Student: The target is heat shock protein 15 from Coprothermobacter, with this sequence: MRLDKFLKESGIIKRRTLAQRIIQAGYVKINGKLAKQSDPVKVDDMIEVDTPVAYTRYVVINVERPSKAELQERIKKTDDFS

The starting design is an antibody Fv, numbered sequentially along each chain: VH: QVQLQQSGAELVRPGTSVKISCKASGYSFAYHKVGWVKQRPGHGLEWIGDILAAKGKINYNEKFKGKATLTADTSSSTAYMQLSSLTSEDSAVYFCATNVDDVVYWGQGTTLTVSS VL: DIQMTQSSSSFSVSLGDRTTITCKASEDIFPFEAWFQQKPGNAPRLLISGAIGFATGVPSRFSGSGSGKDYTLSITSLQTEDVATYYCQQVVGFQLTFGGGTKLEIK

Here is the predicted structure of the unmutated complex.
């Protein structure tokens, strides 16, 4: 799945056009590397969203387009890293 | 519950330095940016910079490079801002702020008075 | 630096009226714009941002709009607790700037 679509469908970013702008601005990394809108997202990828106002980090659990019950399991937000 | 507690008001002489603290509680301090804002009467709000302790990433407003130094101590969940070579232009209220789950929390502010 | 200009420093507005506060950026900042409310003696409060939308607990009478360089904050049915100074902010790159502020007062 494309990164921009994944960010919108996972609920990380509300709108796909906003996701595209955030990726274009250079605020998103996949596995420590600067990301592009069309980059494939796969299970166990670490996604960092580092904007001027916030930093967040996610581990991808599920990339398929699930039923509504499965949307909450698509990503896991991480606060700790040892 | 997320809280930011700043150190108390400071009265200092020109040419000295001061270090203002911002103690965080109720969230994972290291993985959330702490930003700093200056407010003088009649001058509105000025962003000074921010620090992300976990990544060692610091951003400064160009106007405050050489004036402000941002540090953080993850063991005490405390962010610091040092202001150097103080002048009357540095007299202001200084706020720290953080964004936790899309909610912005502010410290109570620290009043700095630089007087001869 | 991207400059944020609020053309009015203050407004006097009647209770229950609609008011708008404008902010102009020196370059296209969409959607990296935000609005803050500040009452005397208090820290600022985030109201709206392009990235987040409405902050928690912001009444529905507040709305934001804009694109390119031009942004507005609207308050419908103004209430006494809306008396404050309002600041716009740009959050493009890692060099944030505020507008000069617009103070709302009740007639």
């Amino acid at each position: 799945m494309r990164l921009d679509k994944f960010l919108k469908e996972s609920g990380i970013i509300k709108r796909r056009t906003l996701a595209q702008r955030i990726i274009q601005a250079g605020y998103v990394k996949i596995n420590g590397k600067l990301a592009k809108q069309s980059d494939p997202v796969k299970v166990d990828d670490m996604i960092e969203v580092d904007t001027p106002v916030a930093y967040t980090r996610y581990v991808v659990i599920n990339v398929e387009r699930p039923s509504k019950a499965e949307l909450q399991e698509r990503i896991k937000k991480t606060d700790d890293f040892s | 519950q997320v809280q930011l507690q700043q150190s108390g008001a400071e009265l200092v002489r020109p040419g000295t330095s001061v270090k203002i603290s911002c103690k965080a509680s109720g969230y994972s301090f290291a993985y959330h940016k702490v930003g700093w804002v200056k407010q003088r009467p009649g001058h509105g709000l000025e962003w000074i910079g921010d620090i992300l302790a976990a990544k060692g990433k610091i951003n400064y407003n160009e106007k405050f490079k050489g004036k402000a130094t941002l540090t953080a101590d993850t063991s005490s969940s405390t962010a610091y801002m040092q202001l150097s070579s103080l002048t009357s232009e540095d007299s202001a209220v200084y706020f720290c702020a953080t964004n936790v789950d899309d909610v912005v929390y502010w410290g109570q502010g620290t009043t700095l008075t630089v007087s001869s | 630096d991207i400059q944020m200009t609020q053309s009015s420093s203050s407004f006097s507005v009647s209770l229950g009226d609609r008011t708008t506060i404008t902010c102009k950026a020196s370059e296209d900042i969409f959607p990296f714009e935000a609005w803050f409310q500040q009452k005397p003696g208090n820290a600022p409060r985030l109201l709206i941002s392009g990235a987040i939308g409405f902050a928690t607990g912001v009444p529905s009478r507040f709305s934001g709009s804009g694109s390119g360089k031009d942004y507005t904050l609207s308050i419908t049915s103004l209430q006494t607790e809306d008396v404050a100074t309002y600041y716009c902010q740009q959050v493009v790159g890692f060099q944030l700037t505020f507008g000069g502020g617009t103070k709302l007062e009740i007639k």

How does it sit on the target?

Tutor: These structures and outcomes are all model predictions, so experiments might show something different. Heavy-chain K33, K55 and K57 pair with the target's acidic E48 and D50, while heavy-chain Y31 lies near its C-terminus. Light-chain P31 and F32 meet the target helix around R21, and CDR-L3 covers target Y27 and T51 to V53.

Student: Light-chain F94 rests against target Y27, T51 and P52. What does F94M do?

Tutor: It is predicted to impair binding. Methionine only grazes Y27, suggesting that a flexible chain cannot replace the ring's broad face. The starting design remains our template, on which variants are built.

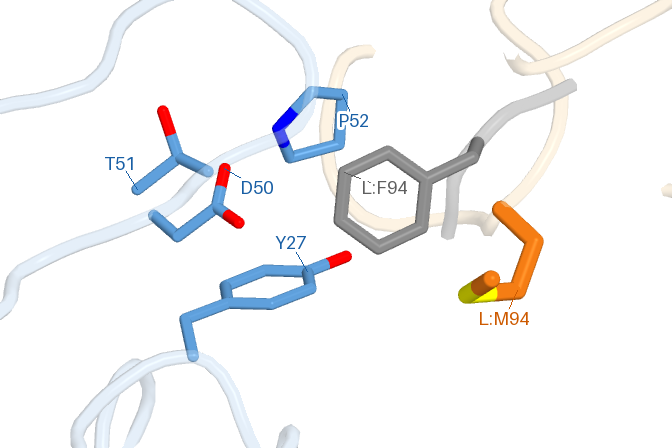
Light-chain F94M beside target Y27, T51 and P52, with the old side chain gray, the new one orange and target residues blue. In every panel, a dashed line is a polar contact in that particular model; the text counts only contacts that most of the models share.

Student: Light-chain A51 just brushes target L18. What about A51G?

Tutor: It is predicted to be tolerated. Glycine keeps that faint contact, so the methyl group seems to contribute little. The template stays.

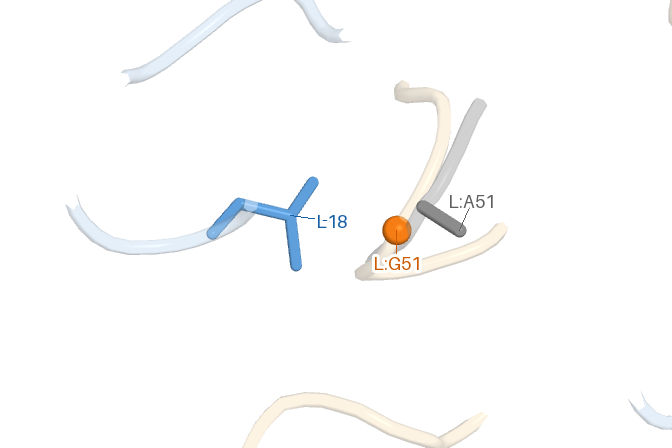
Light-chain A51G near target L18.

Student: And light-chain I52E+F94K? I52 has no steady partner, while F94 covers the patch around target Y27.

Tutor: The pair is predicted to diminish binding. Neither new residue holds a contact. Losing the ring is the likely cost, although the substitutions are not separated here.

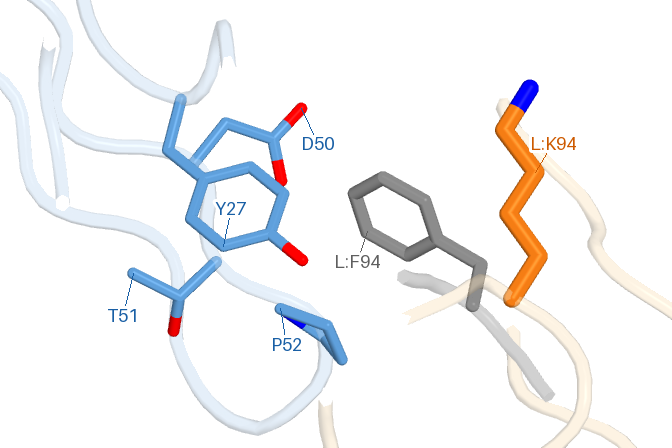
Light-chain F94K near target Y27, T51 and P52.

Student: Light-chain L96 leans on target P52. How does L96Y fare?

Tutor: It is predicted to be damaging. Tyrosine hydrogen-bonds to the P52 backbone and its neighbours gain contacts, while heavy-chain S28 loses a hydrogen bond to target D79. The contacts do not clearly explain the result.

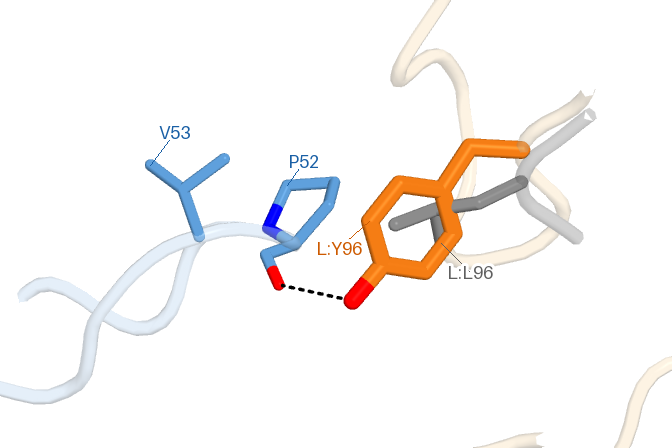
Light-chain L96Y beside target P52 and V53.

Student: What about heavy-chain L52G+D101E with light-chain G53L? The old residues respectively contact target Y55, form a salt bridge with K77 and skim K14.

Tutor: This variant is predicted to impair binding severely. It cannot be placed reliably on the target, so no single substitution can be blamed.

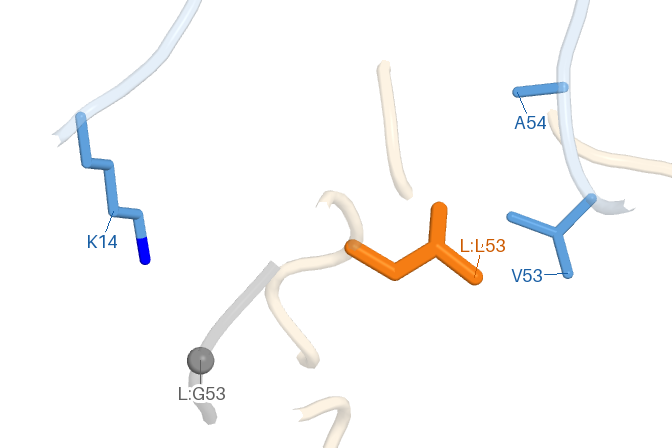
Light-chain G53L laid onto the earlier design's pose, near target K14, V53 and A54.

Student: Heavy-chain Y31 contacts target R57 and D79 to F81, heavy-chain K57 pairs with target D50, and heavy-chain N99 bonds to the target's V53 backbone. What happens with Y31K+K57S+N99D?

Tutor: It is predicted to be very damaging, again leaving the binding position uncertain. Removing a ring and a salt bridge together may be too costly, but individual effects are unknown.

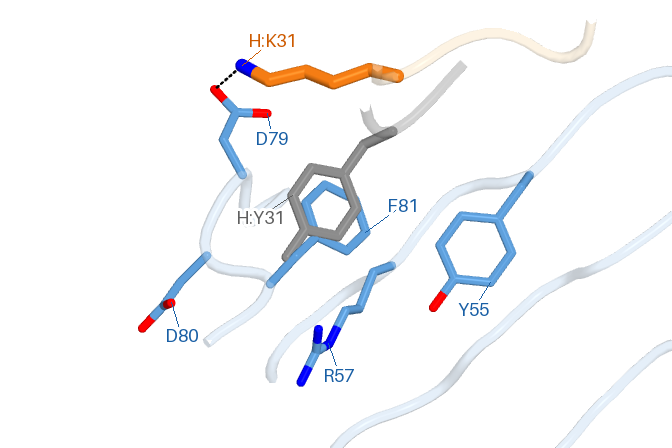
Heavy-chain Y31K with target R57, D79, D80 and F81.

Student: Suppose heavy-chain Y31F, on that same patch, accompanies light-chain G53D, where glycine skims target K14?

Tutor: That is predicted to improve binding, and it becomes the template. Phenylalanine keeps the ring contacts but gives up a hydrogen bond to the target's F81 backbone. Aspartate lies against target K14 and forms a salt bridge with R15. An acid plausibly suits this basic loop, though neither substitution is isolated.

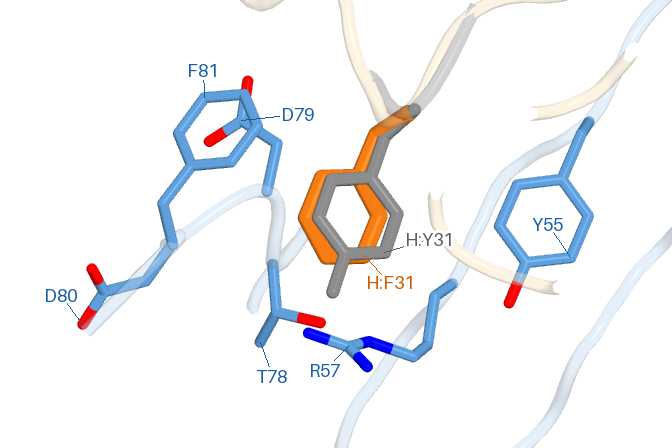
Heavy-chain Y31F among target R57, D79, D80 and F81.

Student: In this template, heavy-chain N99 sits against target A54. What does N99G do?

Tutor: It is predicted to diminish binding. Glycine makes no lasting contact, and may also loosen CDR-H3.

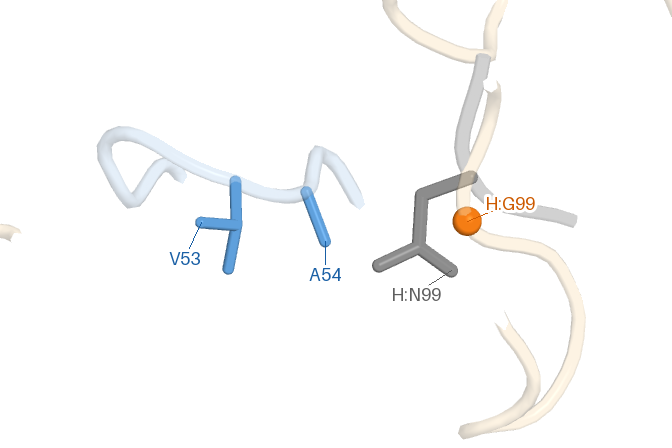
Heavy-chain N99G beside target V53 and A54.

Student: Light-chain V91 touches target V53. What about V91W?

Tutor: This substitution is predicted to boost binding and joins the template. Tryptophan spans target T51, P52 and V53, while light-chain F32 gains target A25. The large ring probably fills space that valine leaves empty.

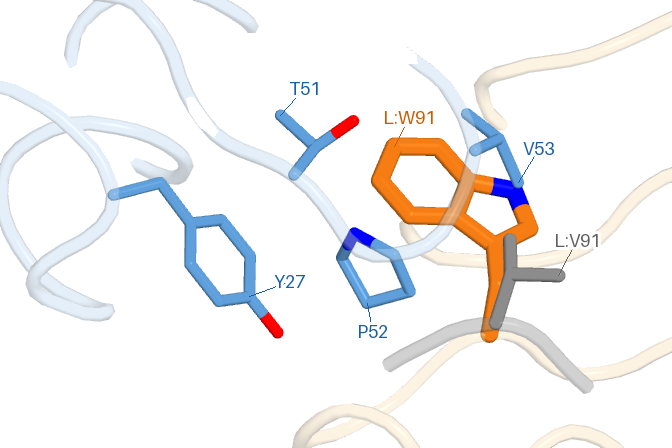
Light-chain V91W with target Y27, T51, P52 and V53.

Student: The backbone of light-chain G93 hydrogen-bonds to target Y27. How does G93K fare?

Tutor: It is predicted to be tolerated, but is not carried forward. Lysine only brushes target Y27 and P52. The backbone of light-chain V92 takes over the hydrogen bond, which may compensate.

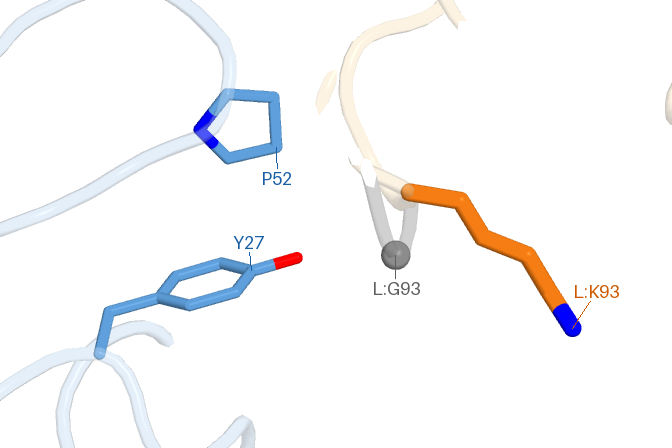
Light-chain G93K near target Y27 and P52.

Student: What about light-chain F30W+P31A+F32E? F30 grazes target R21, P31 meets target L18 and R21, and F32 covers target R21, I22, A25 and Y27.

Tutor: Together they are predicted to impair binding. Tryptophan contacts R21 and glutamate forms a salt bridge with it, while alanine only skims target R15 and L18. One charge pair may not repay the broad packing lost.

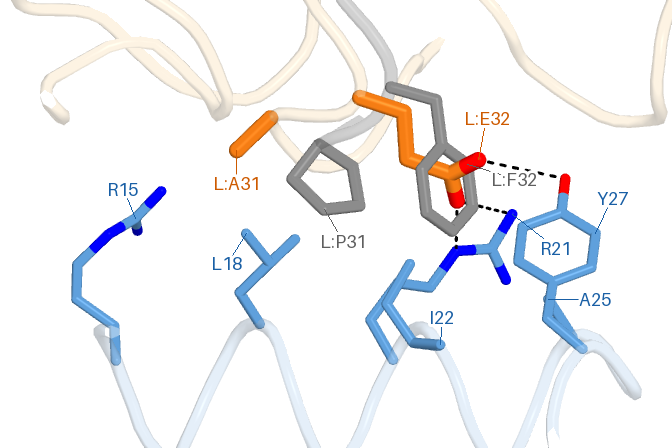
Light-chain P31A+F32E with target L18, R21, I22, A25 and Y27.

Student: Light-chain I52 now rests on target R15, and light-chain W91 spans target T51 to V53. What does I52A+W91V do?

Tutor: It is predicted to be damaging. Alanine loses R15 and valine reaches only V53. This fits the earlier preference for tryptophan, though both substitutions may contribute.

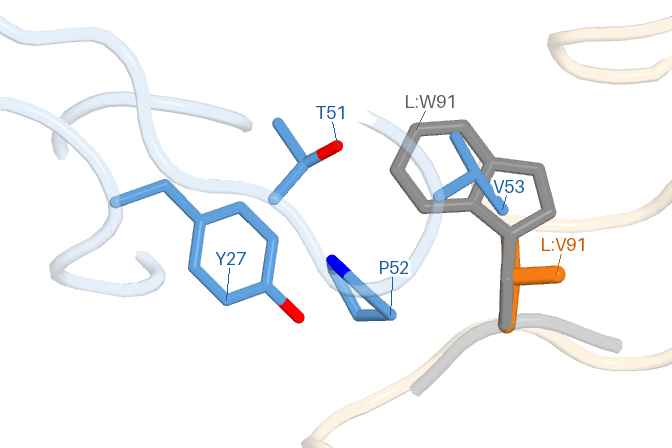
Light-chain W91V beside target T51, P52 and V53.

Student: And heavy-chain F31D+L52F? F31 lies against target R57 and D79, and L52 against target Y55.

Tutor: This variant is predicted to diminish binding. The new phenylalanine keeps Y55 and adds target F81, but aspartate loses R57 and sits close to D79. Repulsion between the acids is a plausible cause.

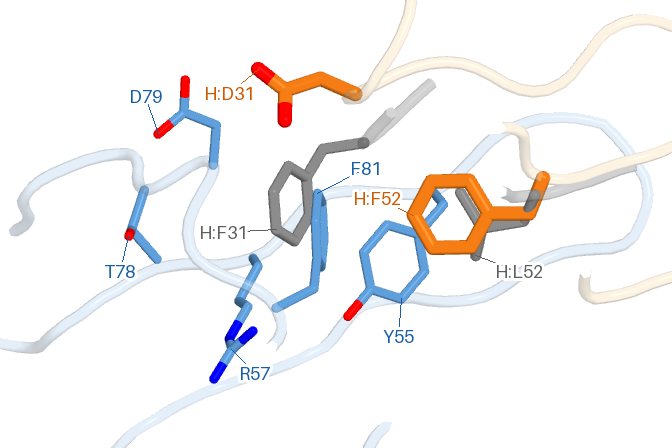
Heavy-chain F31D+L52F with target Y55, R57, D79 and F81.

Student: What about light-chain P31L+I52E+F54L? P31 meets target L18 and R21, I52 touches target R15, and the F54 backbone bonds to target K14.

Tutor: The combination is predicted to be advantageous and becomes the template. Glutamate forms a salt bridge with R15, both leucines make only light contacts, and the K14 bond goes. Light-chain F32 gains target L18, and light-chain W91 gains target I22 and Y27. The added charge pair or the closer fit nearby could be responsible. Earlier, I52E made no steady contact alongside F94K, so its setting seems to matter.

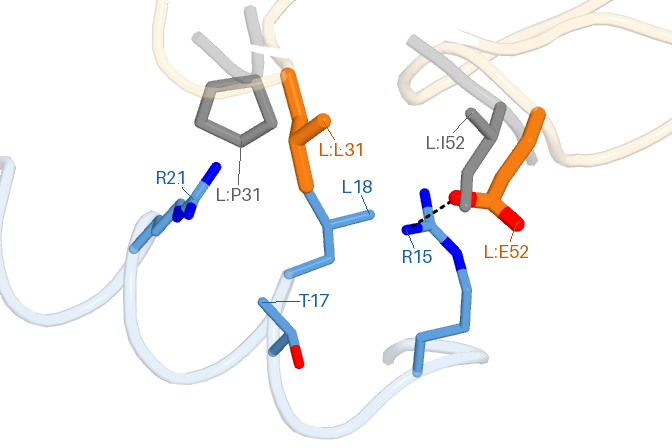
Light-chain P31L+I52E near target R15, T17, L18 and R21.

Student: Light-chain W91 now reaches target I22, Y27 and T51 to V53, and light-chain F94 covers target Y27 and D50 to P52. How does W91V+F94L fare?

Tutor: It is predicted to diminish binding sharply. Valine retains only V53, and leucine finds no stable partner. Smaller aliphatic side chains apparently cannot cover this surface as the rings do.

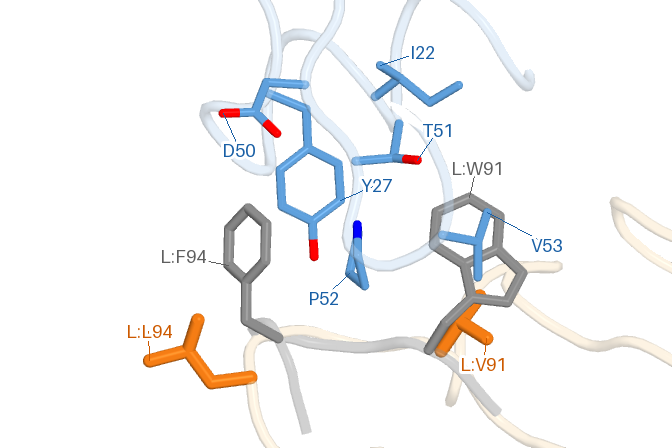
Light-chain W91V+F94L with target I22, Y27 and D50 to V53.

Student: Consider heavy-chain A54V with light-chain V92K+G93R. The alanine has no steady contact, the valine grazes target Y27, and the glycine backbone bonds to it.

Tutor: These are predicted to be tolerated, leaving the template unchanged. The new valine brushes target Y55 and R57, and arginine brushes target Y27 and P52. The lysine backbone takes over the Y27 bond, which again seems able to move between neighbours.

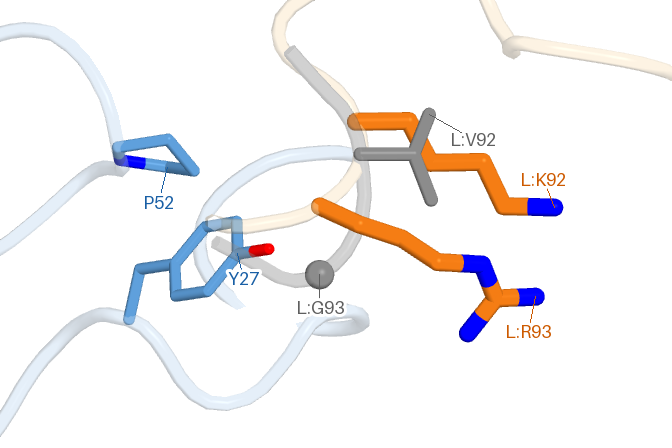
Light-chain V92K+G93R near target Y27 and P52.

Student: What about heavy-chain S28A with light-chain L31Y+D53Y? Serine hydrogen-bonds to target D79, leucine skims the target around L18, and aspartate engages target K14 and R15.

Tutor: That is predicted to be strongly damaging. Alanine touches D79 without the hydrogen bond. Light-chain Y31 meets target R21 and light-chain Y53 meets target K14 and L18, but the aspartate's salt bridge and other contacts with R15 disappear. The lost polar interactions probably outweigh the new packing.

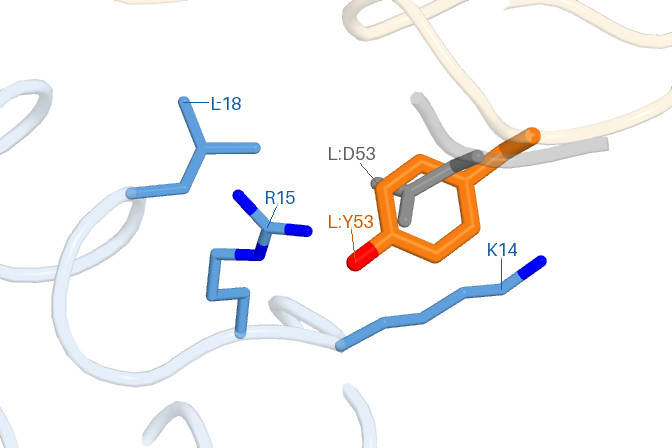
Light-chain D53Y beside target K14, R15 and L18.

Student: And light-chain V92G+F94W+L96F? V92 grazes target Y27, F94 covers target Y27 and D50 to P52, and L96 touches target P52.

Tutor: This variant is predicted to impair binding. Glycine and tryptophan keep the old contacts and phenylalanine adds target V53, but light-chain W91 loses Y27. Crowding is possible, though the contacts leave the cause unclear.

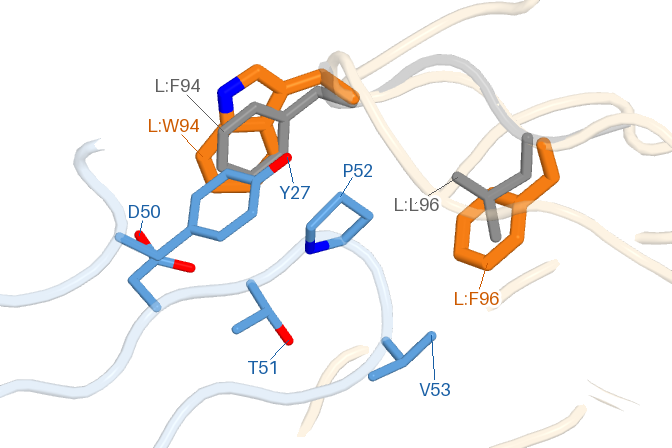
Light-chain F94W+L96F with target Y27 and D50 to V53.

Student: Which design comes out best overall?

Tutor: The template carrying heavy-chain Y31F and light-chain P31L+I52E+G53D+F54L+V91W. These substitutions are predicted to improve binding greatly over the start, with a confidently modelled interface. Its sequence is: VH: QVQLQQSGAELVRPGTSVKISCKASGYSFAFHKVGWVKQRPGHGLEWIGDILAAKGKINYNEKFKGKATLTADTSSSTAYMQLSSLTSEDSAVYFCATNVDDVVYWGQGTTLTVSS VL: DIQMTQSSSSFSVSLGDRTTITCKASEDIFLFEAWFQQKPGNAPRLLISGAEDLATGVPSRFSGSGSGKDYTLSITSLQTEDVATYYCQQWVGFQLTFGGGTKLEIK

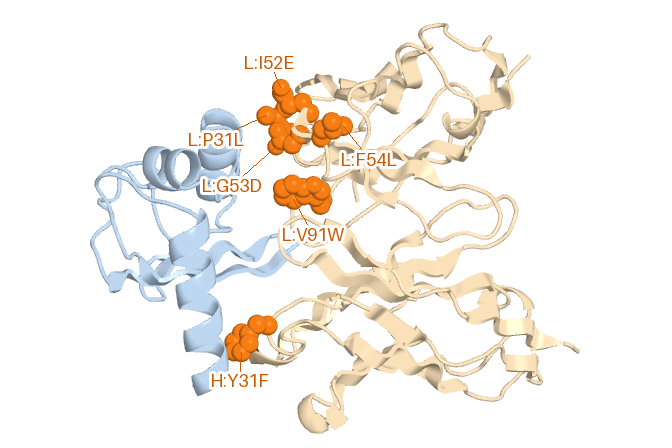
The final complex, with the target pale blue, the binder pale orange and side chains that differ from the start as orange spheres.

Student: So what does this target want from a binder?

Tutor: The predictions favor aromatic cover over target I22, Y27 and T51 to V53, supplied by light-chain W91, F94 and F32. Single substitutions support the first two directly. They also favor acids at light-chain 52 and 53 facing target R15, although that evidence comes from combined substitutions.

The favored design keeps heavy-chain N99 against target V53 and A54, a ring at heavy-chain 31 and heavy-chain S28 near target D79, and heavy-chain L52 on target Y55. Heavy-chain K33, K55 and K57 face target E48 and D50, though none is varied alone.

Light-chain 51, 92 and 93 appear more permissive. The predictions argue against shrinking the light-chain rings, putting an aromatic residue at light-chain 96, placing an acid beside target D79, or giving up charge pairing with target R15.